A glutamate on a helix of the sugar phosphate isomerase YwlF marks this site, offering a negative charge near a patch of leucine and phenylalanine side chains. The binder is a nanobody, with residues numbered sequentially along each chain. All structures and effects here come from calculation, and none has been measured.

Target: MKIALGSDHGGFVLKEEIKGHLLAKGYEVEDFGCYSLDSVDYNEAAISVSEGVASGLFNRGILVCGTGIGMSIMANKVKGIRAALVHDLFTAKATREHNDTNVLTMGGRVIGGGLALDIVDTWLETEFSNAERHLRRITKINNY

Starting nanobody, the initial template: EVQLVESGGGLVQAGGSLRLSCVASGITLGGILQAWYRQPPGNERDWVATILFHYLYYADSVKGRFTVSRDNAKNTLYLQMNSLEPEDTATYYCWDRGDDIWGQGTLVTVSS

Predicted structure:
């Protein structure tokens, strides 16, 4: 599974922790920045990750900023992306099972690394349910 | 009218080189994501290479032999193909994700 990562400066530390975790678990990872704590707009990282996922170059994307909200908004502007802002294990599972999300966003100022890594593992390891009602709703989202 | 037109295909001996061009009209290729695909005779279309902003990605079968690039001044995407093998024989297509358009293709035949 190929995973694209991105952050702004507010998400940088958490994104680096996630990157190390994924590499240790044997995932193939591409990091679209940022690469330091210097202030930077989240838009380029969000676009790079989201376009890579939407094109099929990557299977999943993970985007981190201070709150995760800006990343979620920007990612969802890219056709073919279903991004979910997730800060708990229940919604990490639900968004995969029900919404077949392909981009995960989180806030580095909102959650600590321990919960974040558990969310990432849950989100990557949970399969879409393929229930007919969920497929129908996803189709409406994708065609809007 | 928005279109992509590939050129530069032809017959080449194994070990040779070709440079494919994909000229865009009606759009500017700059920005986000373009790719090369190929369709071997009688087979499915396979991914070859992608340029995402300035990042370059290659299928394992072409790594080290092929190079994708873009010239913004000429509104042209390129594929430099070196050390060609008979297995590289295919019709090569360029794709622009932004407008979701494909070129008509250019045939590359590599003889042994």
């Amino acid at each position: 599974m190929k995973i694209a990562l991105g952050s702004d400066h507010g998400g940088f530390v958490l994104k680096e922790e996630i990157k190390g975790h994924l590499l240790a678990k044997g995932y193939e990872v591409e990091d679209f920045g940022c690469y330091s704590l210097d202030s930077v707009d989240y838009n380029e990282a969000a676009i790079s990750v989201s376009e890579g996922v939407a094109s099929g170059l990557f299977n999943r994307g993970i985007l981190v900023c201070g709150t995760g909200i800006g990343m979620s908004i920007m990612a969802n502007k890219v056709k073919g992306i279903r991004a979910a802002l997730v800060h708990d294990l229940f919604t990490a599972k639900a968004t995969r099972e029900h919404n077949d999300t392909n981009v995960l966003t989180m806030g580095g100022r909102v959650i600590g690394g321990g919960l974040a890594l558990d969310i990432v593992d849950t989100w990557l390891e949970t399969e879409f349910s393929n229930a007919e009602r969920h497929l129908r709703r996803i189709t409406k989202i994708n065609n809007y | 009218e928005v279109q992509l037109v590939e050129s530069g295909g032809g017959l080449v001996q194994a070990g040779g080189s070709l440079r494919l061009s994909c000229v865009a009209s009606g759009i500017t290729l700059g920005g986000i994501l373009q790719a090369w695909y190929r369709q071997p005779p009688g087979n499915e279309r396979d991914w070859v290479a992608t340029i995402l902003f300035h990042y370059l990605y290659y299928a394992d079968s072409v790594k080290g032999r092929f190079t994708v690039s873009r010239d913004n001044a000429k509104n042209t995407l390129y594929l430099q193909m070196n050390s060609l093998e008979p297995e590289d024989t295919a019709t090569y297509y360029c794709w622009d994700r932004g407008d979701d358009i494909w070129g008509q293709g250019t045939l590359v035949t590599v003889s042994s």

The first candidate is L52→M/Y55→F/R97→Y. In the nanobody's CDR2, L52 touches target F32 and S48, and Y55 touches target F32. In CDR3, R97 forms a salt bridge with that glutamate, target E51, lies against target S55 and hydrogen-bonds to the backbone of target K79. The predicted effect is strongly negative. No reliable pose emerges, but tyrosine cannot form the salt bridge, which may contribute.

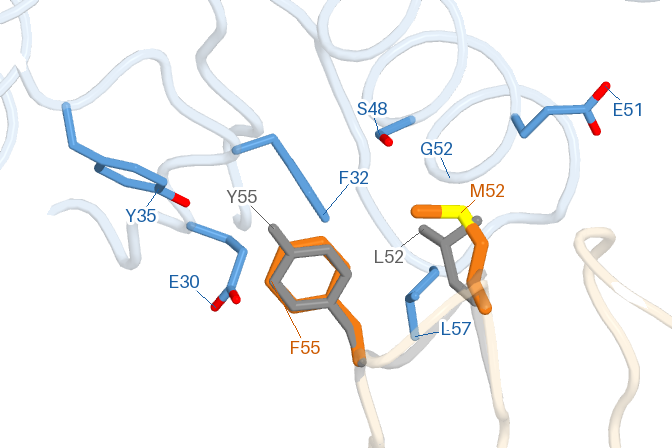
L52→M/Y55→F overlaid on the template's pose near target F32 and S48, with old side chains gray, new ones orange and target residues blue. Only one of the repeated predictions is pictured each time, with dashes for its possible hydrogen bonds; the description keeps to bonds found in a majority of the models.

Next comes Y57→K/G98→R/D99→N. Binder Y57 hydrogen-bonds to target E30 and rests against target E30, L57 and F58, while G98 and D99 make no steady contact. The set is predicted to weaken binding, and its placement is uncertain. Lysine might pair with E30, but probably covers the nonpolar neighbors less well than a ring.

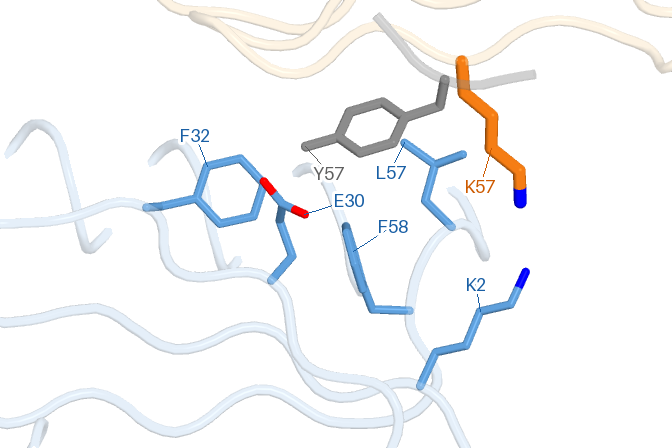
Y57→K among target E30, L57 and F58.

L33→Y/L52→F/Y57→I alters CDR1, where L33 touches target S55, along with the CDR2 contacts to target F32 and L57. The calculation strongly disfavors it and gives no dependable pose. Rings may crowd the spaces that the leucines occupy.

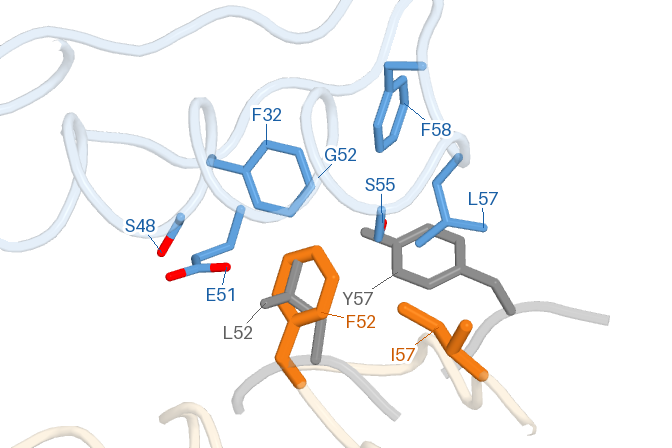
L52→F/Y57→I near target F32, L57 and F58.

L52→K/Y57→F/R97→L changes the leucine beside target F32, the hydrogen-bond donor to target E30 and the partner of target E51. Predicted binding is much weaker. The geometry is unresolved, though a charge against F32 and a lost salt bridge are both plausible costs.

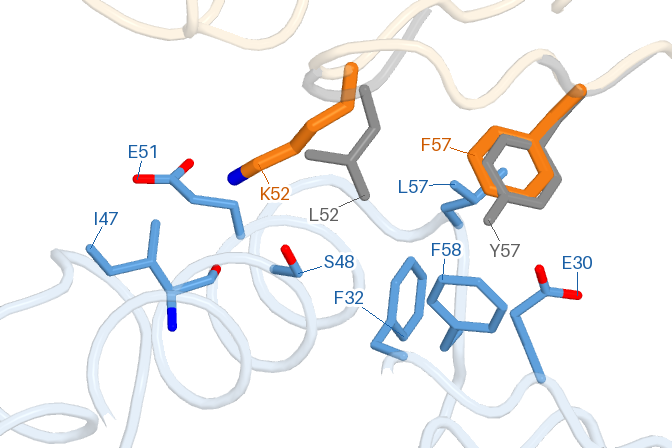
Y57→F/L52→K overlaid on the template's pose near target E30, F32 and L57.

In I32→M/F53→D/R97→Y, the outgoing I32 and R97 both meet target E51, and F53 lies on target I47 and S48. The predicted effect is large and negative, with no trustworthy pose. Adding an aspartate while removing an arginine likely suits this acidic helix poorly.

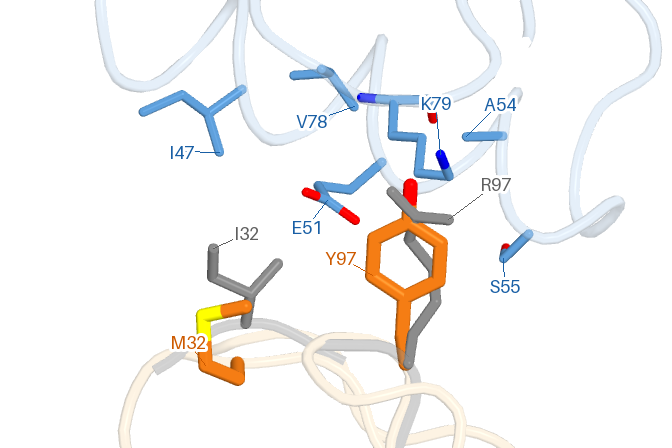
R97→Y/I32→M overlaid on the template's pose near target I47, E51 and S55.

L52→W/F53→H/R97→H replaces two residues adjoining target S48, plus the arginine paired with target E51. It is heavily disfavored by the calculation. The binder's position is unclear; histidine, short and mostly neutral, is probably a poor substitute for arginine.

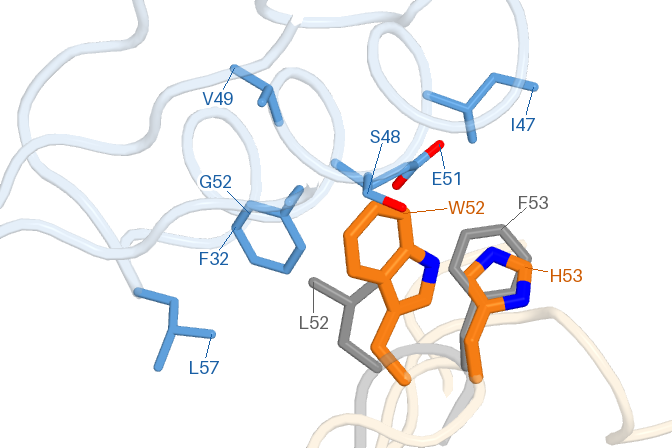
L52→W/F53→H overlaid on the template's pose near target F32, I47 and S48.

L52→V/Y57→F/R97→W involves the contacts with target F32, E30 and E51, respectively. It is predicted to weaken binding sharply, leaving no settled pose. Valine has less reach than leucine and tryptophan has no charge, so either could be responsible.

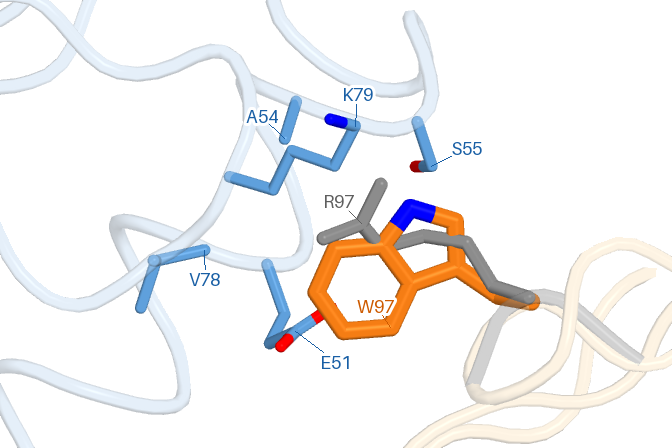
R97→W overlaid on the template's pose near target E51, S55 and K79.

I32→L/L33→F/Y57→D changes the CDR1 pair touching target E51 and S55, and the tyrosine bonded to target E30. The predicted effect is again strongly negative. No pose is credible, but an aspartate near E30 would be expected to repel it.

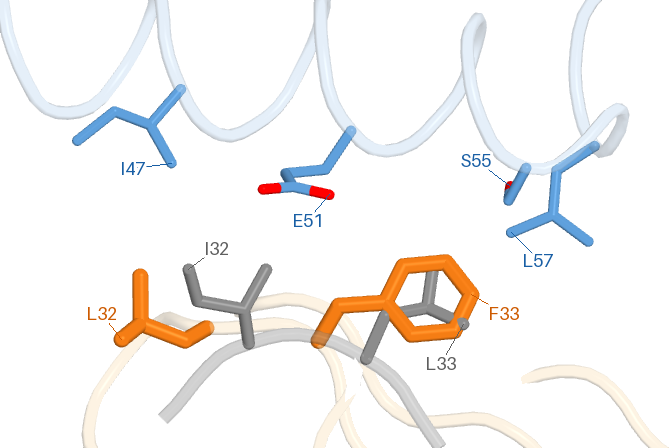
L33→F/I32→L near target E51 and S55.

L52→Y/Y55→I/R97→T replaces both residues lying on target F32 and the arginine reaching target E51 and K79. The calculation ranks it far below the template and cannot place it reliably. Threonine is presumably too short to make arginine's contacts, and the F32 contacts may suffer too.

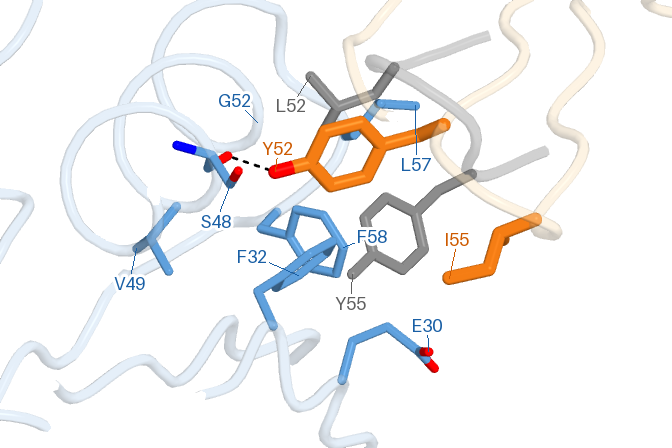
L52→Y/Y55→I near target F32 and S48.

G31→K/Y57→F/D99→Y combines two positions lacking steady contacts with the tyrosine that touches target E30, L57 and F58. It is predicted to strengthen binding and becomes the template. Binder F57 loses the hydrogen bond but keeps all three neighbors and gains target F32, suggesting that the ring matters more than the hydroxyl. K31 and Y99 make no steady contact, though they could act indirectly, for example through net charge. The earlier losses with Y57→F therefore probably reflect the accompanying replacements at binder positions 52 and 97.

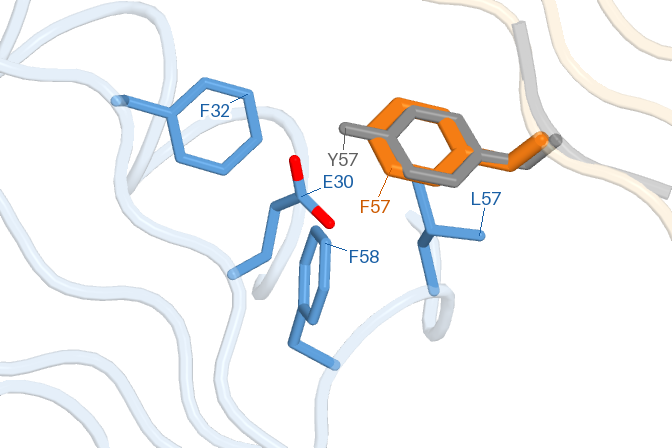
Y57→F among target E30, F32, L57 and F58.

On this template, F53→K/Y55→H/F57→K replaces three aromatic residues, which touch target I47 and S48, target F32, and the patch around target L57, respectively. The predicted effect is strongly negative and the pose is uncertain. Polar side chains likely cover these largely nonpolar surfaces poorly.

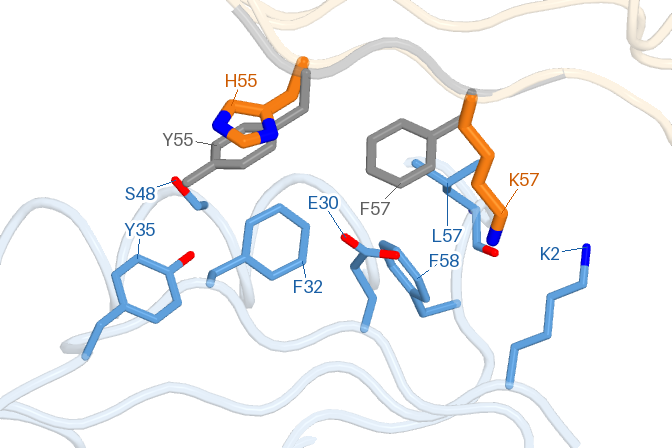
F57→K/Y55→H overlaid on the template's pose near target E30, F32 and F58.

L52→M/Y55→W/F57→V changes three residues that all touch target F32. The calculation disfavors it by a wide margin and finds no convincing pose. All three stay hydrophobic, so shape may matter as much as nonpolar character.

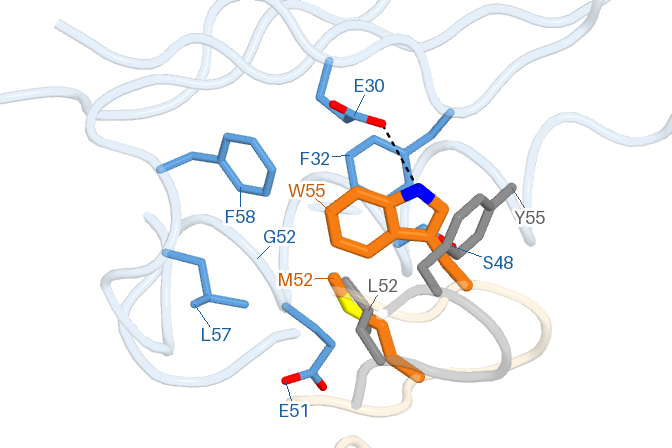
L52→M/Y55→W near target F32 and S48.

I32→H/L33→N/F57→L replaces the CDR1 pair, both now touching target E51, and the ring beside target L57 and F58. It is predicted to weaken binding greatly. Without a reliable pose the cause is unclear: CDR1 becomes more polar, and leucine offers less surface than phenylalanine.

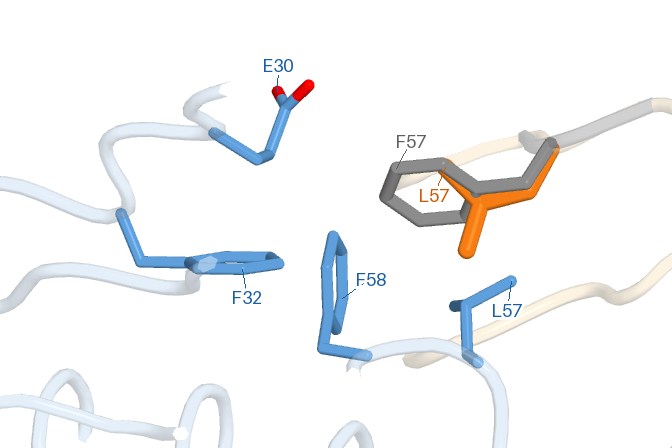
F57→L overlaid on the template's pose among target E30, F32, L57 and F58.

G30→S/F53→M/G98→K changes two glycines without steady contacts and the phenylalanine lying on target I47 and S48. This candidate is favored by the calculation and becomes the template. M53 keeps target S48 and exchanges I47 for E44, perhaps because its flexible chain can follow the helix. S30 and K98 have no steady partners, and the gain cannot be assigned to any one replacement.

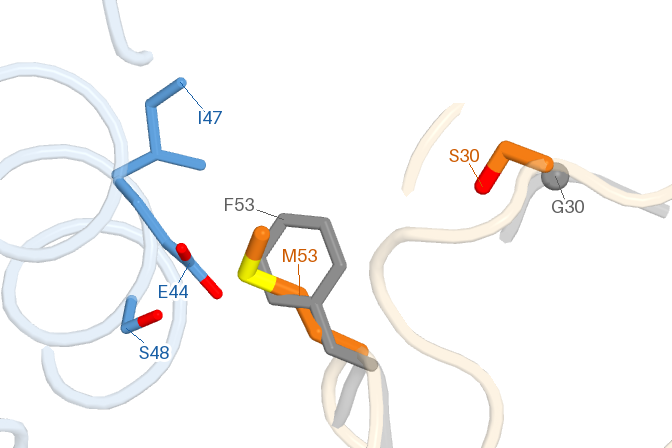
F53→M/G30→S with target E44, I47 and S48.

Then comes T50→H/L52→D/R97→K. In the template, T50 touches target L57, L52 touches target F32 and S48, and R97 keeps its salt bridge and backbone hydrogen bond while lying against target A54 and S55. The predicted effect is strongly negative, with no dependable pose. Lysine preserves the charge but may miss arginine's hydrogen-bond geometry; aspartate beside F32 or the bulkier histidine could equally explain the loss.

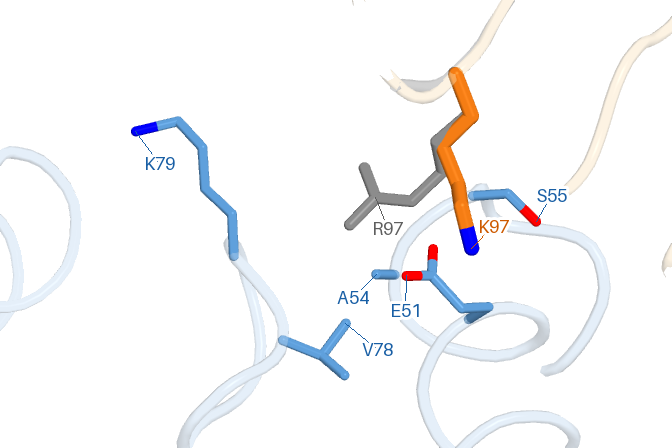
R97→K overlaid on the template's pose near target E51, A54 and K79.

The best design carries G30→S/G31→K/F53→M/Y57→F/G98→K/D99→Y. The calculation favors it far above the start, with moderate confidence in the modelled interface.

Final nanobody: EVQLVESGGGLVQAGGSLRLSCVASGITLSKILQAWYRQPPGNERDWVATILMHYLFYADSVKGRFTVSRDNAKNTLYLQMNSLEPEDTATYYCWDRKYDIWGQGTLVTVSS

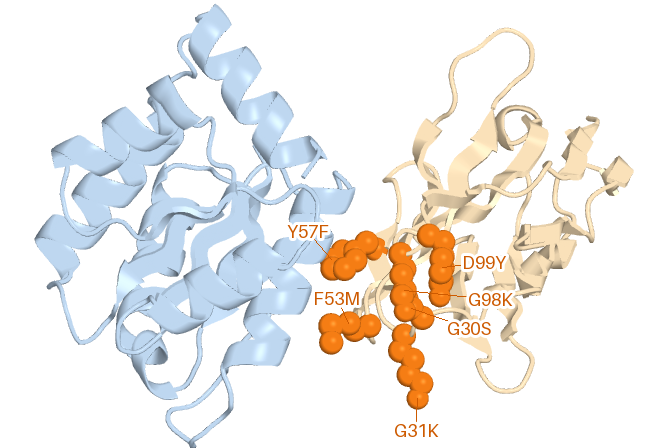
The final complex, with the target pale blue, the binder pale orange and side chains that differ from the start as orange spheres.

For this target, the predictions favor arginine at binder position 97, pairing with target E51 and bonding to the K79 backbone, and leucine at binder position 52, against target F32 and S48. Every candidate changing either one loses, though neither is changed alone. They also favor an aromatic ring at binder position 57, where phenylalanine spans target E30, F32, L57 and F58, and a nonpolar side chain such as methionine at binder position 53. Binder I32, L33 and W95 cover the helix around target E51 and S55, W47 and T50 meet target L57, and Y55 rests on target F32. The calculations argue against charged residues at binder positions 52, 53 and 57, and against reshaping several interface contacts at once: both favored candidates change just one contacting side chain and keep it hydrophobic.